# Mutating a minibinder against acyloxyacyl hydrolase

Target, acyloxyacyl hydrolase from Amaricoccus sp.: MKTTGFARALVLVALLASPRAGAFEFAAAVGMDNLRGNGVPDYAVEARTGPLWTRPRFELALGAAVEADDSDLWAGAGPVLFFPLGDRLRLEASVMLGGYGEGEWGNDLGTEFPMFRSQLGFSVAVAENWWLGLMANHKSNASTAVDNPGIESVLLVVAHRF

Starting binder: SLTPTEKAVVEFLDFMIEQLQKQIDKIEAEMESGDMSDEEEERAEADKTILRLNIAIANFIKNAIEN

Computed backbone of the complex, before any changes:
């Protein structure tokens, strides 16, 4: 038995609950899932630490997210990068290791751990501690690449930093 | 030296990279043995590209933590 991604994911969740997490950010999102097939409404919530590592051109936080449509659920955790572009704009990139609950999507990836979510987008500060963003993500389960291609979503996101 | 938190994150990133590479290898095996259409082959290449970008991001983060 490896000290598996499950155990490492638990460590990341514990870090999010840690007093050392700093300013906390919560995001809620709505959009469209399964863009290359039968598009369906998609929803997500995400919690992020404040910046845990700051470098001249980027900030790194840790995040955990749940994303669901009518029939399927994904949940995962991983790093979130913020690339500030001036005072009000930031690019966001994240890679999360997660698990996938079964679904009847038409382009079903099957139920498997791990299923990675790769997300890229940008957000604009629209008020103090409030961000509005547009994100695209891709969830992948390589065992189905030929017959069941990866799933893409586009999400409108609102985020608040506490 | 790395704090316990930094060490845990680096270990998690190493595991992610391993799993990402396994997914790329599986796609490549399917491409070599499958009778794919042009469209299916294009999608497989796109999926591999995204996975490779994820590996690059994970390595970038590891380097930032370790240096």
């Amino acid at each position: 038995m490896k000290t598996t991604g499950f155990a490492r994911a638990l460590v990341l969740v514990a870090l999010l609950a840690s007093p050392r997490a700093g300013a906390f950010e919560f995001a809620a999102a709505v959009g469209m899932d399964n863009l290359r097939g039968n598009g369906v409404p998609d929803y997500a919530v995400e919690a992020r630490t404040g910046p845990l590592w700051t470098r001249p051109r980027f900030e790194l936080a840790l995040g955990a997210a749940v994303e669901a449509d009518d029939s399927d659920l994904w949940a995962g955790a991983g790093p979130v990068l913020f690339f500030p572009l001036g005072d009000r704009l930031r690019l966001e990139a994240s890679v999360m290791l997660g698990g996938y609950g079964e679904g009847e999507w038409g382009n079903d990836l099957g139920t498997e751990f791990p299923m990675f979510r790769s997300q890229l987008g940008f957000s604009v500060a629209v008020a103090e501690n409030w961000w509005l963003g547009l994100m695209a993500n891709h969830k992948s389960n390589a065992s189905t690449a030929v017959d069941n291609p990866g799933i893409e979503s586009v999400l409108l996101v609102v985020a608040h930093r506490f | 030296s790395l704090t316990p938190t930094e060490k845990a994150v680096v270990e998690f990133l190493d595991f992610m990279i391993e799993q990402l590479q396994k997914q790329i290898d599986k796609i490549e095996a399917e491409m070599e043995s499958g009778d794919m259409s042009d469209e299916e082959e294009e999608r497989a290449e796109a999926d591999k590209t995204i996975l490779r970008l994820n590996i690059a991001i994970a390595n970038f983060i590891k380097n930032a933590i370790e240096n």

All structures and binding outcomes here are computer predictions, not measurements.

## Variant 1

Q: Binder F15 rests against target G5 and L97, Q23 meets target A142, and E30 grazes target A142 and S143. Is the F15→Q, Q23→E, E30→D variant predicted to outperform the starting binder, its parent sequence?

A: No, it is predicted to underperform. No reliable bound arrangement emerges. Losing the nonpolar ring of F15 may contribute, but the mutations' effects cannot be separated.

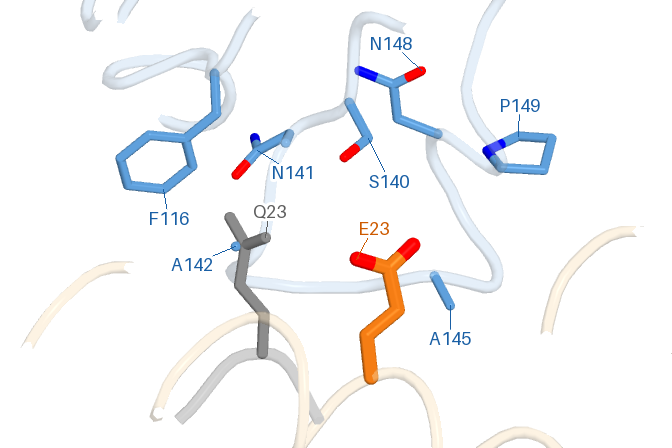
Q23→E near target F116, N141 and A142, with the old side chain gray, the new one orange and target residues blue. Throughout, dashed lines are the polar contacts of just the one model drawn; the description keeps to bonds found in a majority of the models.

## Variant 2

Q: Binder E40, in helix 2, only brushes target V146. Is E40→M predicted to be affinity-enhancing, affinity-reducing or affinity-neutral?

A: Affinity-neutral in the prediction, so the parent sequence stays. Methionine also just skims V146, probably burying too little surface to matter.

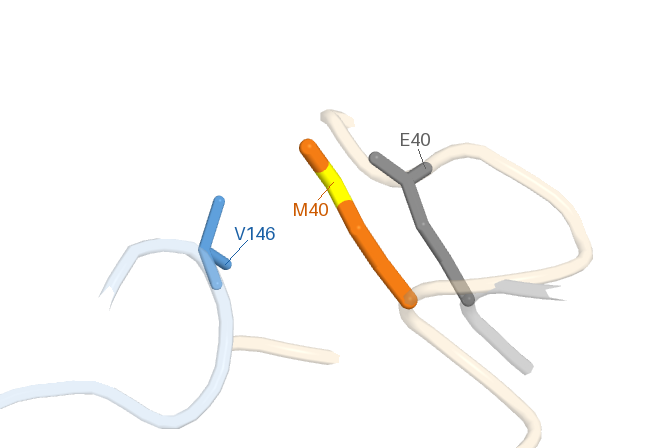
E40→M beside target V146.

## Variant 3

Q: In binder helix 1, T5 has no lasting target contact, E11 grazes target R8, and F15 lies against target G5 and L97. Would the T5→E, E11→K, F15→S variant bind less well than the parent sequence?

A: Yes, it is predicted to bind less well, and its placement is uncertain. Lysine may repel target R8, and serine cannot replace an aromatic ring's packing, but neither effect is isolated here.

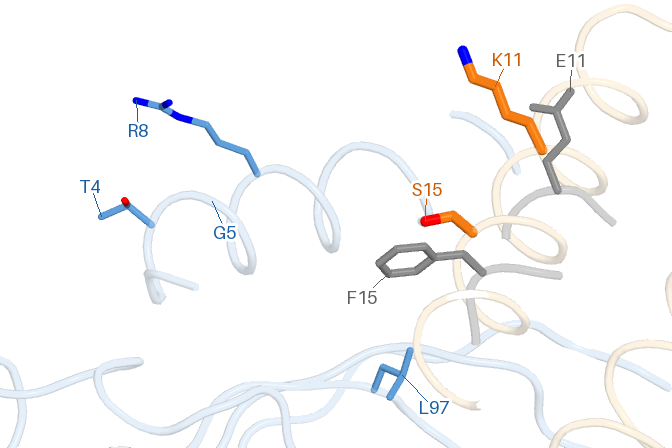
F15→S and E11→K near target G5, R8 and L97.

## Variant 4

Q: Binder L13 lightly touches target P79, Q23 meets target A142, and N54 contacts target V95 while hydrogen-bonding to target S118. Does the L13→D, Q23→F, N54→H variant show enhanced predicted affinity over the parent sequence?

A: No, predicted affinity is diminished, with no dependable model of the complex. A charge beside nonpolar P79 or disruption of the S118 hydrogen bond could be responsible, as could the bulk of F23.

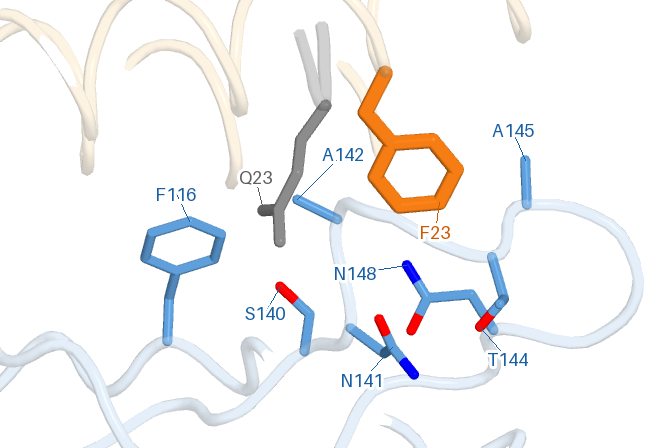
Q23→F near target F116, S140, N141 and A142.

## Variant 5

Q: Binder I57, in helix 2, sits against target V95. Is it correct to say that I57→F outperforms the parent sequence in predicted binding?

A: Correct; predicted binding is far better, and the mutation is carried forward. The ring contacts target P79, L81, A93, S94 and V95, apparently filling a largely nonpolar patch that isoleucine only partly covers. Elsewhere, binder F60 gains target L81 and binder Q23 gains target N141, while binder I27 loses target A142.

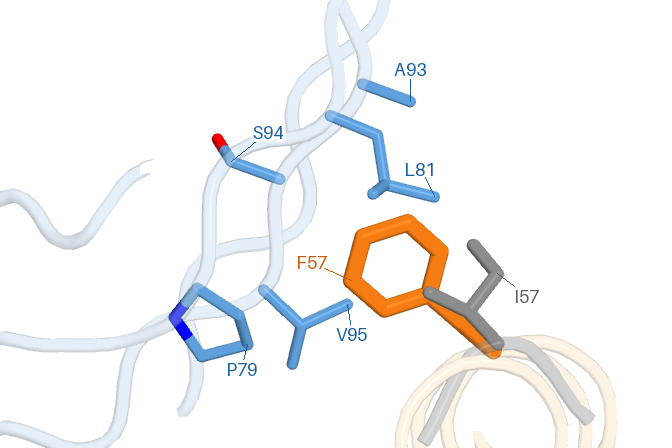
I57→F among target P79, L81, A93, S94 and V95.

## Variant 6

Q: M36, in the binder's loop, leans on target V146. How would you categorise the predicted effect of M36→L on affinity?

A: It is computed to be neutral and is not kept. Leucine retains the V146 contact, suggesting that either nonpolar side chain serves. Binder T5 loses touch with target L15 at no evident cost.

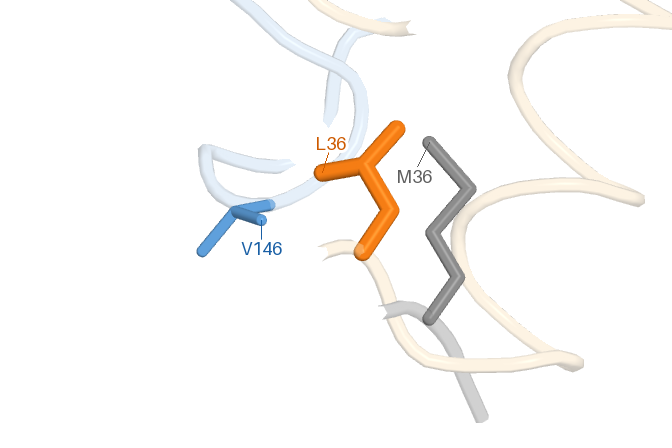
M36→L beside target V146.

## Variant 7

Q: Binder F57 covers target P79, L81 and A93 through V95. Would F57→G bind less well than the parent sequence?

A: Yes, far less well by prediction, and the binder cannot be placed reliably. Glycine has no side chain to cover the patch and may also destabilise helix 2.

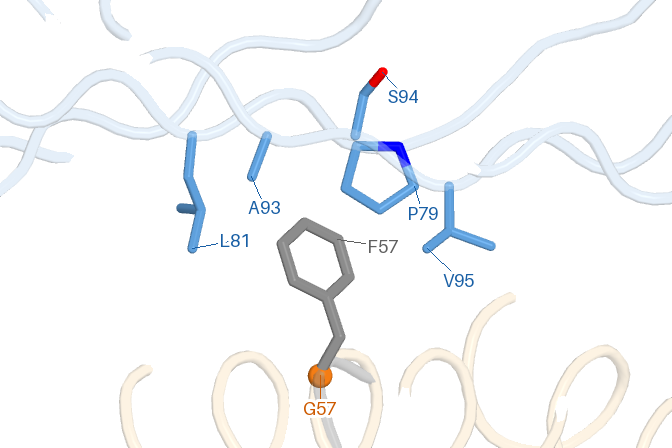
F57→G overlaid on the parent sequence's pose, near target P79, L81 and V95.

## Variant 8

Q: Binder Q23, in helix 1, touches target loop residues N141 and A142. Does Q23→M show enhanced predicted affinity over the parent sequence?

A: Yes, predicted affinity is enhanced, and M23 joins the parent sequence. It keeps those contacts and adds target P114, F116 and S140, while binder M36 gains target T144. A flexible, nonpolar chain probably suits the proline and phenylalanine rings better than an amide does.

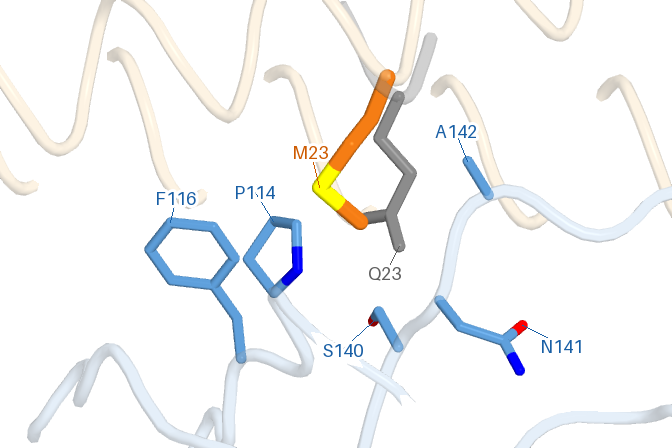
Q23→M among target P114, F116, S140, N141 and A142.

## Variant 9

Q: Binder M16, midway along helix 1, nestles among target P79, V95, L97 and F116. Is M16→F expected to outperform the parent sequence?

A: No, it is predicted to underperform by a wide margin. The binder shifts, and F16 retains only target V95 and F116. Binder V9 and F12 find new contacts, but L13 and F15 lose target P79 and L97, respectively. The rigid ring seems unable to fit where methionine bends.

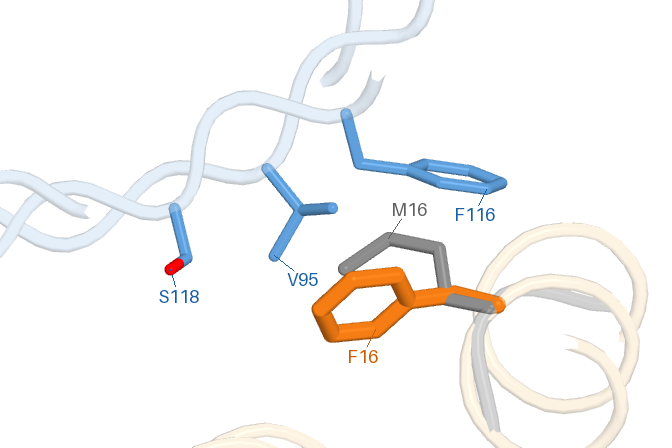
M16→F near target V95, F116 and S118, with the parent binder overlaid on the variant's pose.

## Variant 10

Q: Binder E30 touches and hydrogen-bonds to target T144. Is E30→Q predicted to enhance affinity, reduce it or leave it unchanged?

A: Predicted affinity is about unchanged, so E30 stays. Glutamine touches T144 without the hydrogen bond. Binder A64 loses target F58, while binder D47 gains a hydrogen bond to target S140, which may offset the losses.

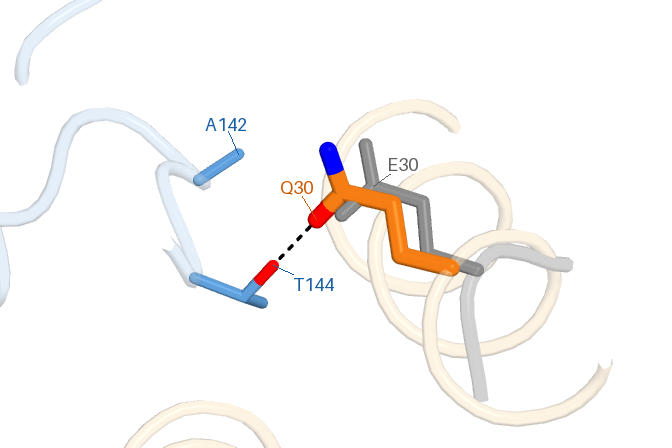
E30→Q near target A142 and T144.

## Variant 11

Q: Binder M16 contacts the nonpolar target residues P79, V95, L97 and F116. Would M16→E bind less well than the parent sequence?

A: Yes, modelled binding is much weaker. Glutamate keeps F116 and hydrogen-bonds to target S118, but the binder moves, losing hydrogen bonds to target W53 and T144. Burying a charge probably costs more than the new bond repays. Together with M16→F, this suggests that both shape and nonpolar character matter.

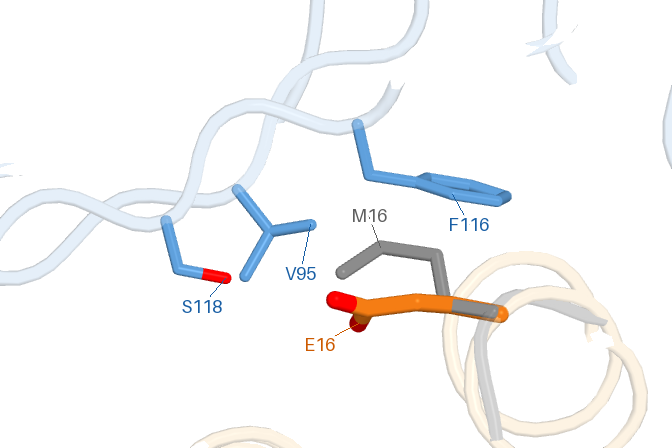
M16→E near target V95, F116 and S118, with the parent binder overlaid on the variant's pose.

## Variant 12

Q: Binder K26 meets target A142, F57 occupies the patch around target L81 and V95, and I65 touches target W53 and L60. Does the K26→F, F57→A, I65→V variant show enhanced predicted affinity over the parent sequence?

A: No, predicted affinity is greatly diminished, and the bound arrangement is unresolved. Removing the F57 ring is a likely cause, given F57→G, although the other mutations may contribute.

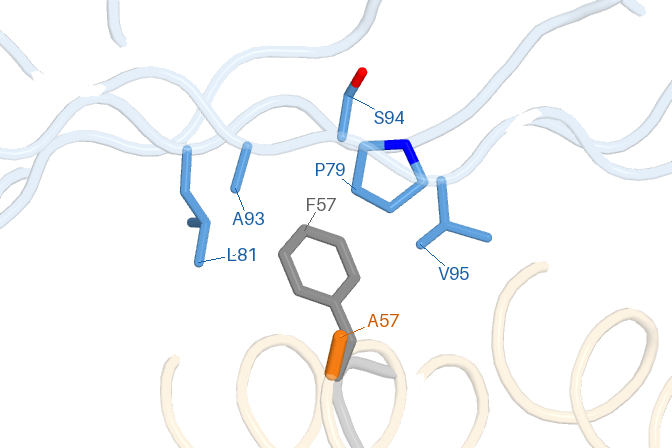
F57→A overlaid on the parent sequence's pose, near target P79, L81 and V95.

## Variant 13

Q: Binder M23 spans target P114, F116 and S140 through A142, and A44 grazes target T144. Binder A64 touches target F58 and forms a backbone hydrogen bond with target R55. Is it correct to expect M23→R, A44→R and A64→I together to outperform the parent sequence?

A: Incorrect; predicted binding is far worse. Binder R23 scarcely reaches target N141, R44 finds no stable partner, and I64 contacts target W53 and F58. Binder E30 and M36 lose their hold on target T144, and binder M16 trades target P79 for M96. Lost M23 packing plausibly contributes, though it is not tested alone.

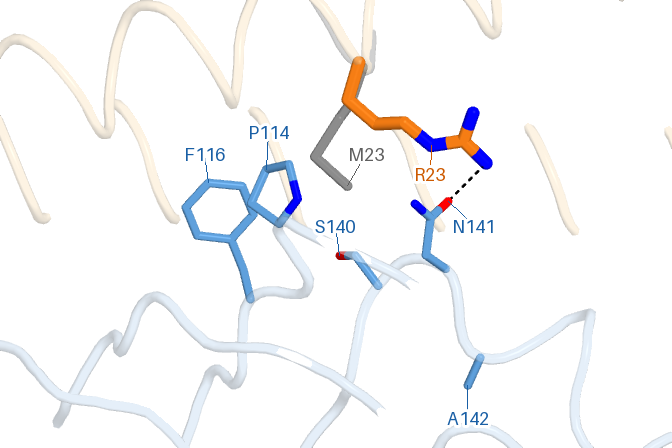
M23→R near target P114, F116, S140, N141 and A142.

## Variant 14

Q: Binder E18 has no persistent target contact, Q19 rests on target F116, and D47 brushes target H138. Are E18→S, Q19→L and D47→E together predicted to be affinity-enhancing, affinity-reducing or affinity-neutral?

A: Affinity-enhancing in the prediction, and all three are carried forward. Binder L19 contacts target L97, F113, P114 and F116. The longer E47 hydrogen-bonds to target H138 and S140, while S18 remains without a partner. Wider nonpolar packing and better polar reach may both help, but no single mutation can be credited.

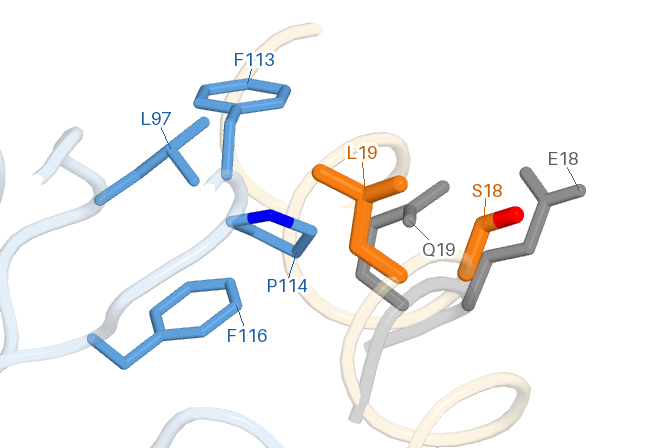
Q19→L and E18→S with target L97, F113, P114 and F116.

## Variant 15

Q: Binder F60, in helix 2, lies against target F58 and L81. Would F60→V bind less well than the parent sequence?

A: Yes, it is predicted to bind less well, so F60 stays. Valine makes no sustained contact, presumably being too short. Binder A64 also loses target F58 and its backbone hydrogen bond with target R55, suggesting that the ring steadies this end of the helix.

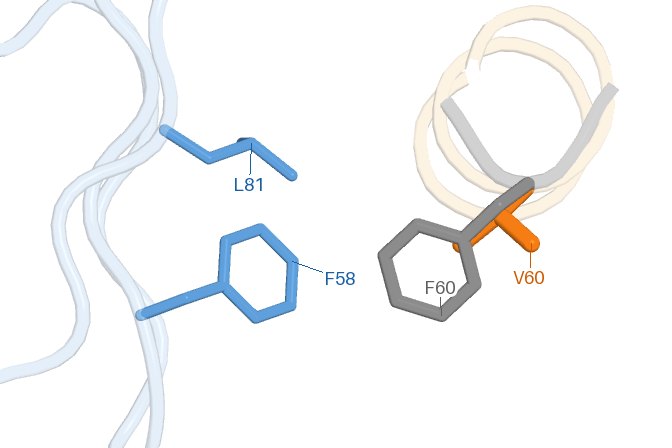
F60→V near target F58 and L81.

## Variant 16

Q: Binder E6, early in helix 1, touches and hydrogen-bonds to target W53. Does E6→D show enhanced predicted affinity over the parent sequence?

A: No, predicted affinity is comparable, and E6 is retained. Aspartate preserves both interactions, so the shorter acid apparently reaches far enough.

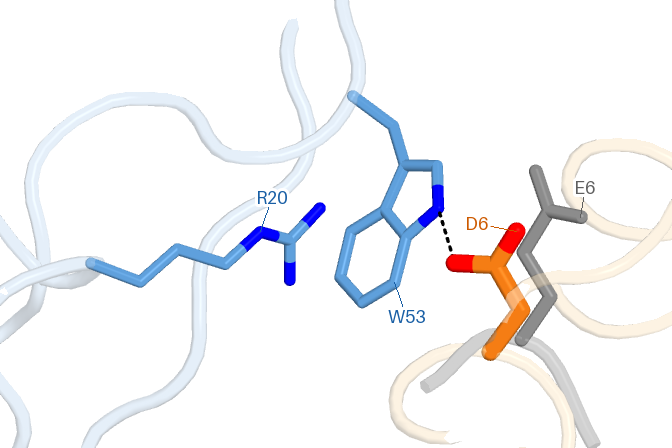
E6→D near target R20 and W53.

## Variant 17

Q: Binder F15 sits against target G5 and L97. Is F15→S on its own predicted to outperform the parent sequence?

A: No, it is predicted to underperform and is dropped. Serine hydrogen-bonds to target R8 but gives up the ring's contacts, and binder M23 loses target P114. The polar bond seems a poor substitute for nonpolar packing, consistent with variants 1 and 3.

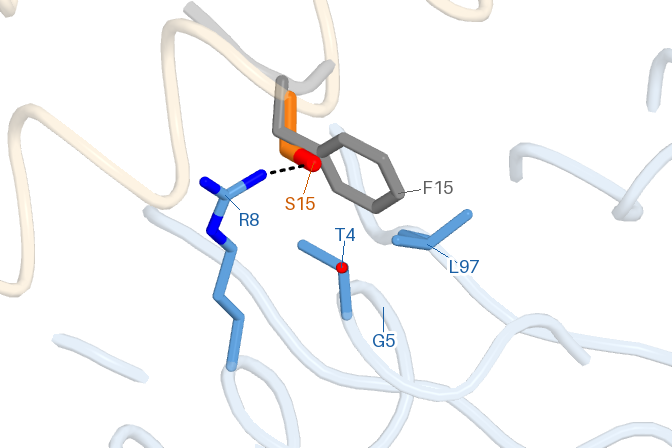
F15→S near target G5, R8 and L97.

## What the predictions favor

The best design overall is variant 14, which carries E18→S, Q19→L, Q23→M, D47→E and I57→F and is predicted to bind far better than the starting binder.

Final sequence: SLTPTEKAVVEFLDFMISLLQKMIDKIEAEMESGDMSDEEEERAEAEKTILRLNIAFANFIKNAIEN

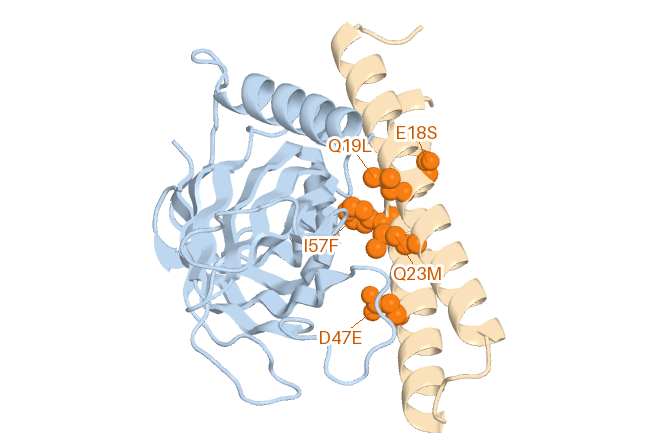
The final complex, with the target pale blue, the binder pale orange and side chains that differ from the start as orange spheres.

The predictions favor nonpolar side chains fitted to the target's strands and neighboring loops. On binder helix 2, that means phenylalanine at 57 for the target patch around P79, L81 and V95, and at 60 for target F58 and L81. On helix 1, they favor phenylalanine at 15 and flexible methionines at 16 and 23, which both reach target F116. Binder L19 and hydrogen-bonding E47 are favored as part of a set with S18.

The single substitutions tried at binder positions 6, 30, 36 and 40 make little predicted difference. The changes to avoid are shrinking the rings at 15, 57 or 60 and placing a rigid ring or an acid at 16. Charged or aromatic residues at 23 also look unfavorable, though they appear only alongside other mutations.